The target is a cyanobacterial acylphosphatase: MEQIRAVIHGTVQGVGFRYHTCQTAQQLKVKGFVRNQPDATVEIVAMGTSDQLKALLHWAHQGPVGARVIGVETEPYVGSAHFDGFTIER

The starting antibody Fv, numbered sequentially along each chain, is: VH: EVQLVQSGAEVKKPGSSVKVSCKASGGLFRFYGISWVRQAPGQGLEWMGGILNVLGKANYAQKFQGRVTITADESTSTAYMELSSLRSEDTAVYYCARTSTIRKGARSWGQGTLVTVSS VL: NFMLTQPHSVSESPGKTVTISCTRSSGSFDSNFLYWYQQRPGSAPTTVIYRANKRPSGVPDRFSGSIDSSSNSASLTISGLKTEDEADYYCQSLDTNTLLQVFGGGTKLTVL

Here is the predicted structure of the unmutated complex.
Amino acid sequence: MEQIRAVIHGTVQGVGFRYHTCQTAQQLKVKGFVRNQPDATVEIVAMGTSDQLKALLHWAHQGPVGARVIGVETEPYVGSAHFDGFTIER
Amino acid sequence: EVQLVQSGAEVKKPGSSVKVSCKASGGLFRFYGISWVRQAPGQGLEWMGGILNVLGKANYAQKFQGRVTITADESTSTAYMELSSLRSEDTAVYYCARTSTIRKGARSWGQGTLVTVSS
Amino acid sequence: NFMLTQPHSVSESPGKTVTISCTRSSGSFDSNFLYWYQQRPGSAPTTVIYRANKRPSGVPDRFSGSIDSSSNSASLTISGLKTEDEADYYCQSLDTNTLLQVFGGGTKLTVL
Repeated sequence: MEQIRAVIHGTVQGVGFRYHTCQTAQQLKVKGFVRNQPDATVEIVAMGTSDQLKALLHWAHQGPVGARVIGVETEPYVGSAHFDGFTIER
Repeated sequence: EVQLVQSGAEVKKPGSSVKVSCKASGGLFRFYGISWVRQAPGQGLEWMGGILNVLGKANYAQKFQGRVTITADESTSTAYMELSSLRSEDTAVYYCARTSTIRKGARSWGQGTLVTVSS
Repeated sequence: NFMLTQPHSVSESPGKTVTISCTRSSGSFDSNFLYWYQQRPGSAPTTVIYRANKRPSGVPDRFSGSIDSSSNSASLTISGLKTEDEADYYCQSLDTNTLLQVFGGGTKLTVL
């Protein structure tokens, strides 16, 4: 099991990014959350197997219709949070 | 932070190929990118290309298109850069560098690999 | 398709402040895709500024970066100069449409 933080850059807020991330993560059985950030980016915190996280991030490079993803920045998630599912956070 | 260790120096003849390896440590290899940058003696840094492991896609500077191949092996956490049809002007130190996305600059650098092309 | 132009060399005394410029020939800088690297003689480069004005862990706060849109120029500023700051400095940007990454020609900083 791995934990990652990904920050999505581009035209990514107001285009259904959080909703579709949540849907995709739940289908993949990835735990964590997605939220909008004040700098117009989208933050994803995800916990799962390496293959589950690869699938989620592969999708996030495309995003939903209407999104324009120009960058995905990934790093280890160093928090000790426990996640029971995948949620949209404010 | 990710540490990058490159293969040793090589001496090559014109017309041959070289393949430089870049082994990453510190985890998450499949979730970041590797860029390749070279520096000829007394000259500046020149971007050659890179790969984003999560997509399995490489892109190349136009100058090197057709001569450079960049690949990655997730099982060994190792990226490779192969440059073919070597010329004397390809003599340089070749660096790998970790990027946090396919379109961002380097966060950490390998130690460099000297490739000398001479007859 | 653009170029990044840096002065060939700059010099300044220990304790003083130096600014190294990086001028983009066409198109605007995007702060998300502007980086500065330090390279000491015989060593691999290290990143001192990412995303225009952010410092990686371990880089002293005397290193800072900025963009001046009116001159289409980025700047690396080093205050409180130390002799260990003597190095070559490179800026880098990229074209988000073509994915080409471009380095500036480099600036040799001498600390006198």

All structures and effects on binding described here are computed predictions, not measurements.

## VH p.Arg30Tyr

In CDR-H1, VH Arg30 hydrogen-bonds to target Ser50 and forms a salt bridge with Asp51, but lies near the like-charged Lys54. With p.Arg30Tyr, predicted affinity stays where it was, and the starting design remains the parent. The tyrosine rests against target Lys54 alone, so relief of repulsion may offset the lost polar bonds.

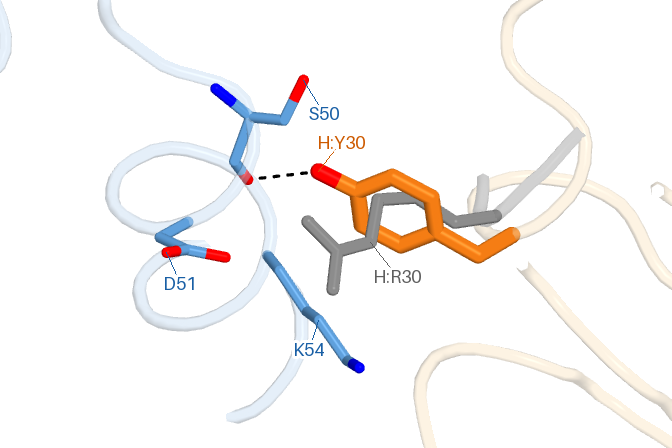
VH p.Arg30Tyr, with the old side chain gray, the new one orange, and target Ser50, Asp51 and Lys54 blue. These views use one predicted model apiece and draw its polar contacts as dashes; the description keeps to bonds found in a majority of the models.

## VH p.Lys104Phe

VH Lys104, in CDR-H3, forms a salt bridge with target Glu73. The prediction for p.Lys104Phe is greatly improved binding, and this mutant becomes the parent. The ring lies across target His9, Gly71 and Glu73, while VH Arg103 gains contact with target Ile70. Covering this strand surface is probably worth more than an exposed ion pair.

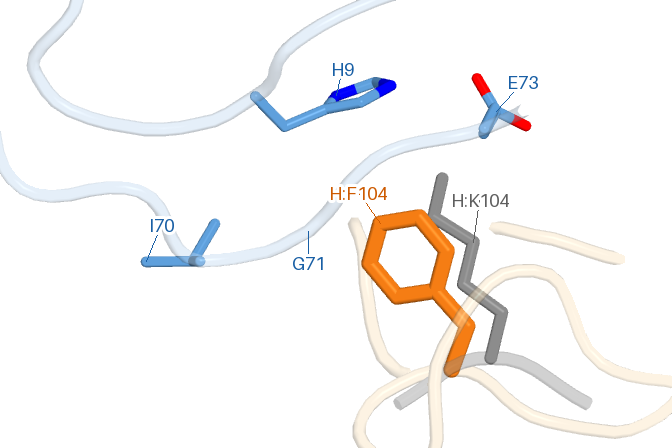
VH p.Lys104Phe beside target His9, Ile70, Gly71 and Glu73.

## VH p.Leu28Tyr and p.Phe104Ser

These substitutions replace the newly installed VH Phe104 and VH Leu28, a CDR-H1 residue touching target Ile4, Glu75 and Pro76. Following both, the Fv is expected to bind far less tightly, and the parent stands. VH Tyr28 meets target Glu2 and Pro76, whereas the serine makes no stable contact. Loss of the phenylalanine is a likely cause, although neither substitution is isolated.

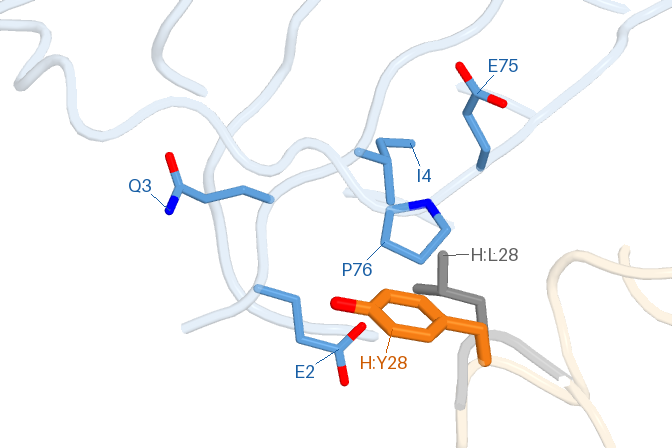
VH p.Leu28Tyr near target Glu2, Ile4, Glu75 and Pro76.

## VH p.Leu52Asn

VH Leu52, in CDR-H2, only grazes target His61. With p.Leu52Asn, modelled affinity rises, and the substitution is carried forward. Both the asparagine and VH Thr101 now hydrogen-bond to target His61, and the VH Asn53 backbone bonds to target Lys54. An amide plausibly suits the polar imidazole edge better than a hydrocarbon does.

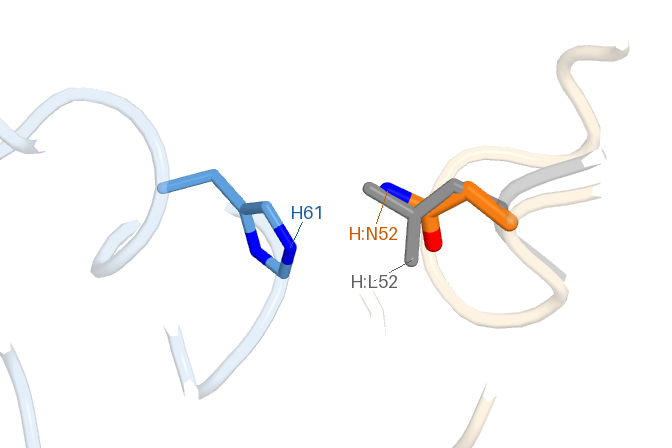
VH p.Leu52Asn beside target His61.

## VH p.Arg103Ser

In CDR-H3, VH Arg103 leans against target Ile70. The computed verdict on p.Arg103Ser is unaffected binding, so the parent is kept. Serine scarcely reaches that isoleucine, while the VL Thr96 backbone gains a hydrogen bond to target Arg68. The long arginine side chain appears dispensable.

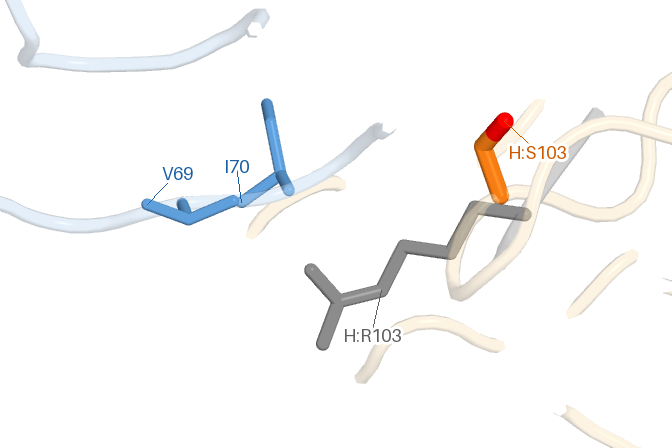
VH p.Arg103Ser with target Val69 and Ile70.

## VH p.Leu55His and p.Arg98Tyr

VH Leu55 (CDR-H2) sits against target His58 and His61, and VH Arg98 (CDR-H3) hydrogen-bonds to the target Thr74 backbone. Following their replacement, the Fv is predicted to bind less tightly, and neither substitution is retained. The histidine keeps only target His61, the tyrosine has no steady partner, and VH Asn53 and Thr101 lose their bonds to target Lys54 and His61, respectively. Either substitution could be responsible.

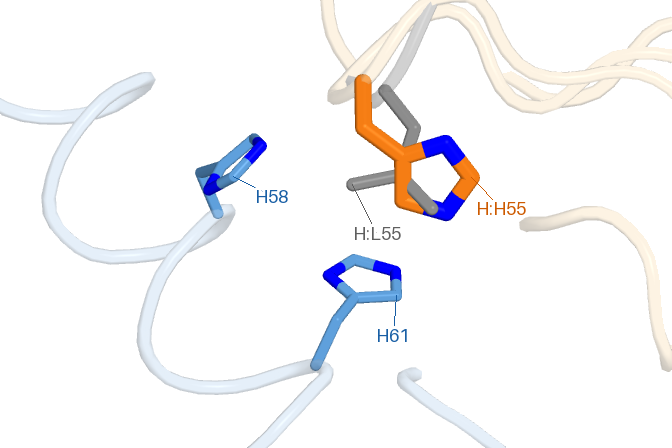
VH p.Leu55His with target His58 and His61.

## VH p.Phe31Lys and p.Thr101Arg

VH Phe31 (CDR-H1) nestles among target Ser50, Leu53, Lys54, Leu57 and Thr74, while VH Thr101 (CDR-H3) hydrogen-bonds to target His61 and the Val72 backbone. With p.Phe31Lys and p.Thr101Arg, predicted affinity falls sharply, leaving the parent in place. The mutant cannot be placed reliably on the target, so its contacts are unknown. Long, charged side chains may fit poorly between helix and strand, but their separate effects are unresolved.

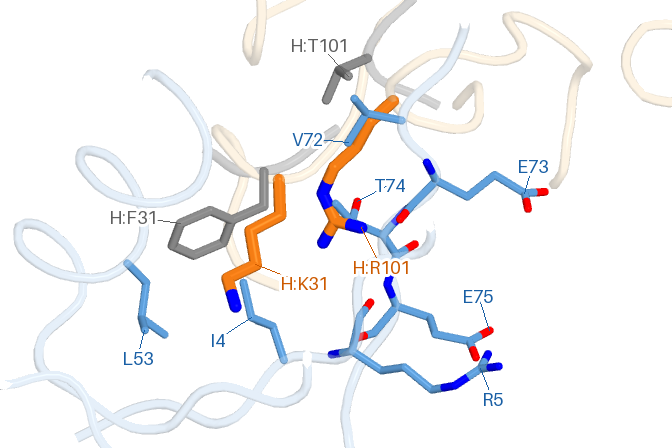
VH p.Phe31Lys and p.Thr101Arg laid onto the parent's pose, near target Ile4, Leu53, Val72 and Thr74.

## VH p.Phe31Glu and p.Ile102Tyr

This mutant alters VH Phe31 again, together with VH Ile102, a CDR-H3 residue contacting target His61, Ile70 and Gly71. The prediction is much poorer binding, and the pair is discarded. Neither new residue holds a contact, and VH Leu28 leaves target Glu75 and Pro76. Both mutants with a charge at VH 31 fare badly, suggesting a need for hydrophobic bulk, though each carries a second substitution.

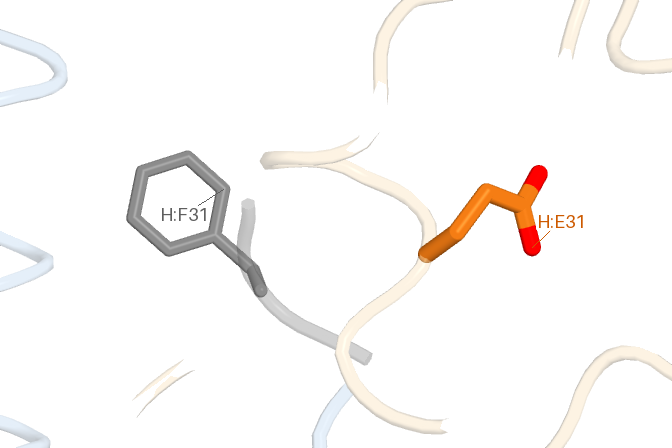
VH p.Phe31Glu, with the parent laid onto the new pose and no target residue close enough to draw.

## VL p.Asn97Glu

VL Asn97, in CDR-L3, brushes target Arg68. Following p.Asn97Glu, the Fv is expected to bind as tightly as the parent, which is retained. Despite its complementary charge, the glutamate finds no lasting partner, perhaps because it remains solvated at the rim.

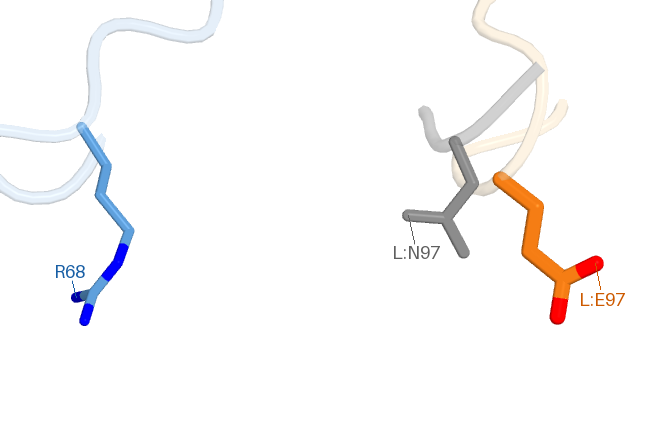
VL p.Asn97Glu near target Arg68.

## VH p.Val54Trp

In CDR-H2, VH Val54 fits against Leu57, His58 and His61 of the target helix. With p.Val54Trp, computed affinity drops steeply, and valine is kept. Tryptophan still touches target Leu57 and His61 but not His58. VH Asn52 loses its bond to target His61, and VH Arg30 exchanges target Asp51 for Glu2. The indole is probably too large, displacing the neighbouring loops.

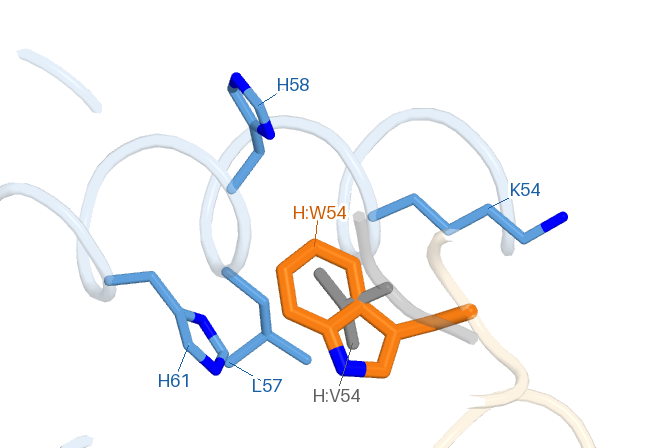
VH p.Val54Trp against target Lys54, Leu57, His58 and His61.

## VH p.Tyr32Phe

VH Tyr32, in CDR-H1, makes only glancing contact with target Thr74. The modelled result of p.Tyr32Phe is unaffected binding, and the parent stays. Phenylalanine is equally peripheral, so the hydroxyl seems to matter little, even though VH Asn53 and Thr101 lose hydrogen bonds elsewhere.

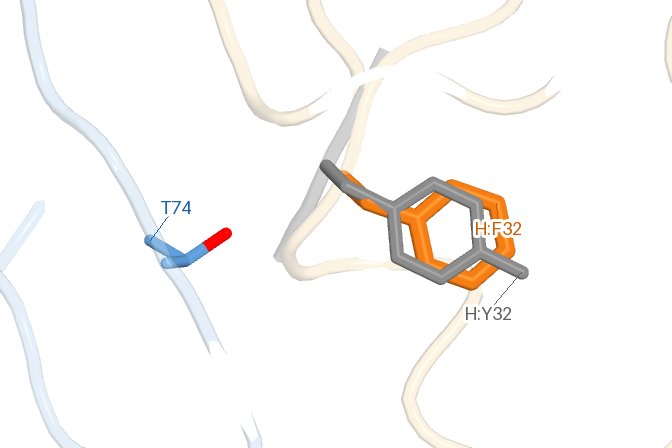
VH p.Tyr32Phe near target Thr74.

## VL p.Arg51Tyr

VL Arg51, in CDR-L2, forms an ion pair with target Glu73. Following p.Arg51Tyr, the Fv is predicted to bind about as tightly as before, and the substitution is not adopted. Tyrosine hydrogen-bonds to target Glu73 and contacts His9, and VH Arg107 takes over the salt bridge. However, VH Phe104 loses target His9 and Gly71, so gains and losses may cancel.

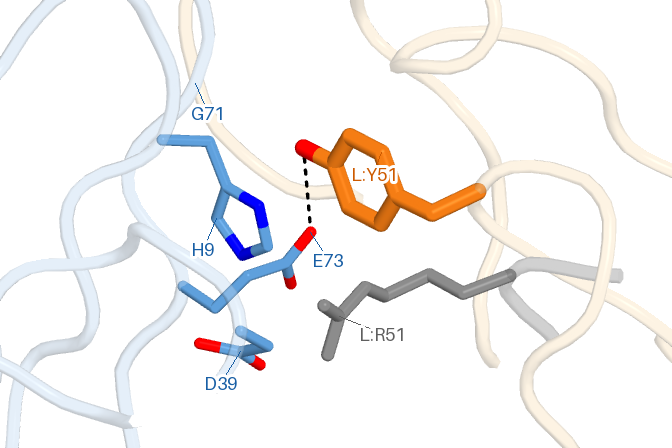
VL p.Arg51Tyr with target His9, Asp39, Gly71 and Glu73.

## VH p.Thr101Asp

VH Thr101 links target His61 with the Val72 backbone. With p.Thr101Asp, predicted affinity holds level, and the parent is unchanged. Aspartate gives up target His61 and the backbone-to-backbone pairing but still hydrogen-bonds to the Val72 main chain. A short polar residue may therefore suffice.

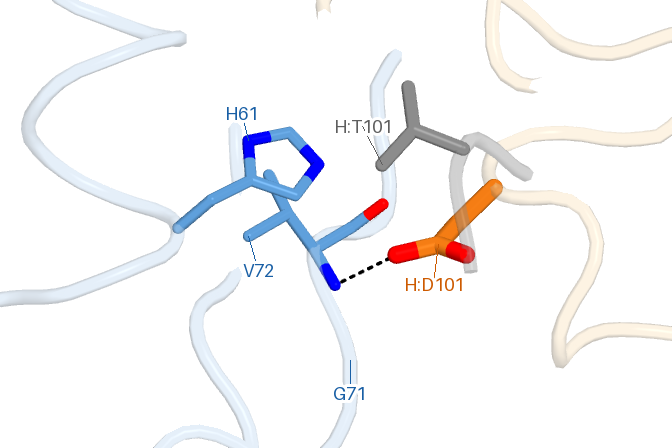
VH p.Thr101Asp with target His61, Gly71 and Val72.

## VH p.Arg103Thr and VL p.Arg51Lys

In the parent, VH Arg103 contacts target Ile70 and VL Arg51 pairs with target Glu73. The computed verdict on replacing both is improved binding, and this mutant becomes the parent. Threonine hydrogen-bonds to the target Ile70 backbone, lysine preserves the salt bridge, and VL Asn32 meets target His9, although some hydrogen bonds lapse elsewhere. VL Thr96 also bonds to target Arg68, as it did without benefit in VH p.Arg103Ser. The threonine's bond may contribute, but neither substitution can be credited alone.

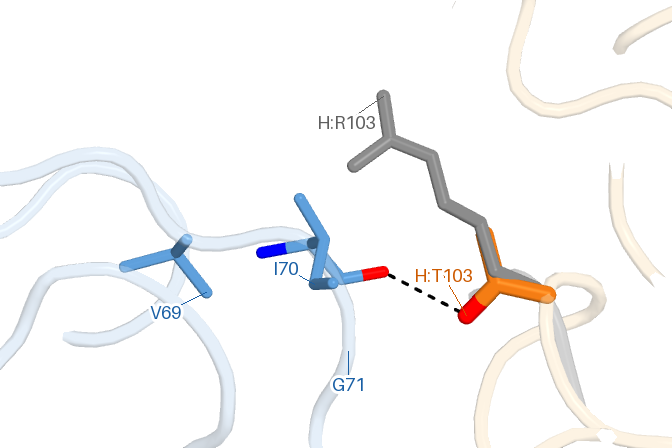
VH p.Arg103Thr beside target Val69, Ile70 and Gly71.

## VL p.Thr96Phe

VL Thr96, in CDR-L3, engages target Arg68 through its own backbone. Following p.Thr96Phe, the Fv is expected to bind as tightly as the parent, so threonine stays. The bond survives and the ring reaches target Ile70, an addition perhaps too peripheral to matter.

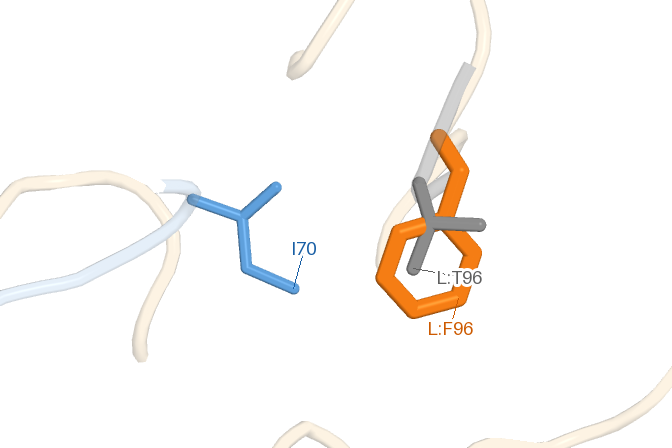
VL p.Thr96Phe beside target Ile70.

## VH p.Ser100Asp

VH Ser100, in CDR-H3, lies against target Glu73. With p.Ser100Asp, modelled affinity is essentially unchanged, and the parent is kept. Aspartate hydrogen-bonds to the target Thr74 backbone but brings negative charge close to Glu73, which may cancel the benefit.

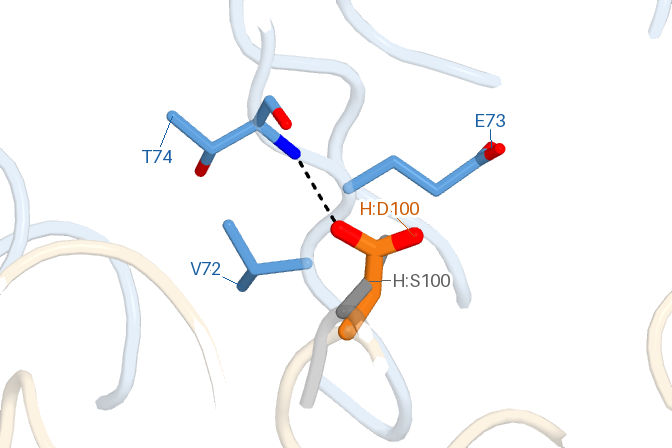
VH p.Ser100Asp with target Val72, Glu73 and Thr74.

## The preferred design and its interface

The best design overall carries VH p.Leu52Asn, p.Arg103Thr and p.Lys104Phe with VL p.Arg51Lys, and is predicted to bind far better than the starting Fv. Its sequence is: VH: EVQLVQSGAEVKKPGSSVKVSCKASGGLFRFYGISWVRQAPGQGLEWMGGINNVLGKANYAQKFQGRVTITADESTSTAYMELSSLRSEDTAVYYCARTSTITFGARSWGQGTLVTVSS VL: NFMLTQPHSVSESPGKTVTISCTRSSGSFDSNFLYWYQQRPGSAPTTVIYKANKRPSGVPDRFSGSIDSSSNSASLTISGLKTEDEADYYCQSLDTNTLLQVFGGGTKLTVL

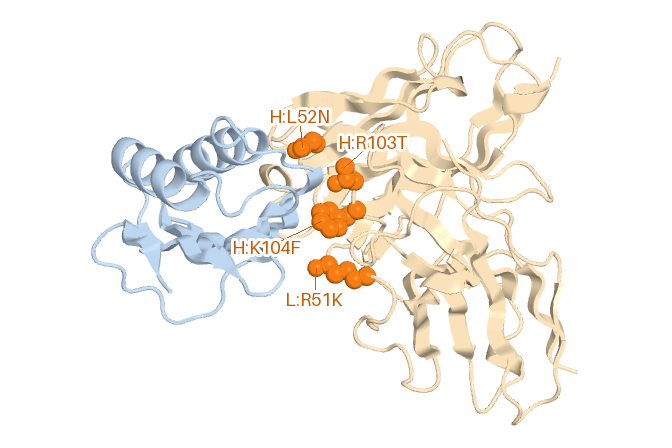
The final complex, with the target pale blue, the binder pale orange and side chains that differ from the start as orange spheres.

Along the target helix, the predictions favor hydrophobic residues of suitable size: phenylalanine at VH 31 against target Leu53 and Leu57, a compact valine at VH 54, and probably leucine at VH 55 against target His58 and His61. They also favor a small hydrogen-bonding residue at VH 52, facing target His61.

Along the strands, the clearest preference is for an aromatic ring at VH 104, covering target His9, Gly71 and Glu73. Short polar residues at VH 101 and 103 engage the target backbone, and lysine at VL 51 complements target Glu73, although tyrosine is tolerated there. The substitutions tried at VH 30, 32 and 100 and at VL 96 and 97 make little predicted difference.

The predictions argue against a bulky residue at VH 54. On the less direct evidence of paired substitutions, they also disfavor charge at VH 31, a small polar residue at VH 104, and replacing VH Leu55 and Arg98 together.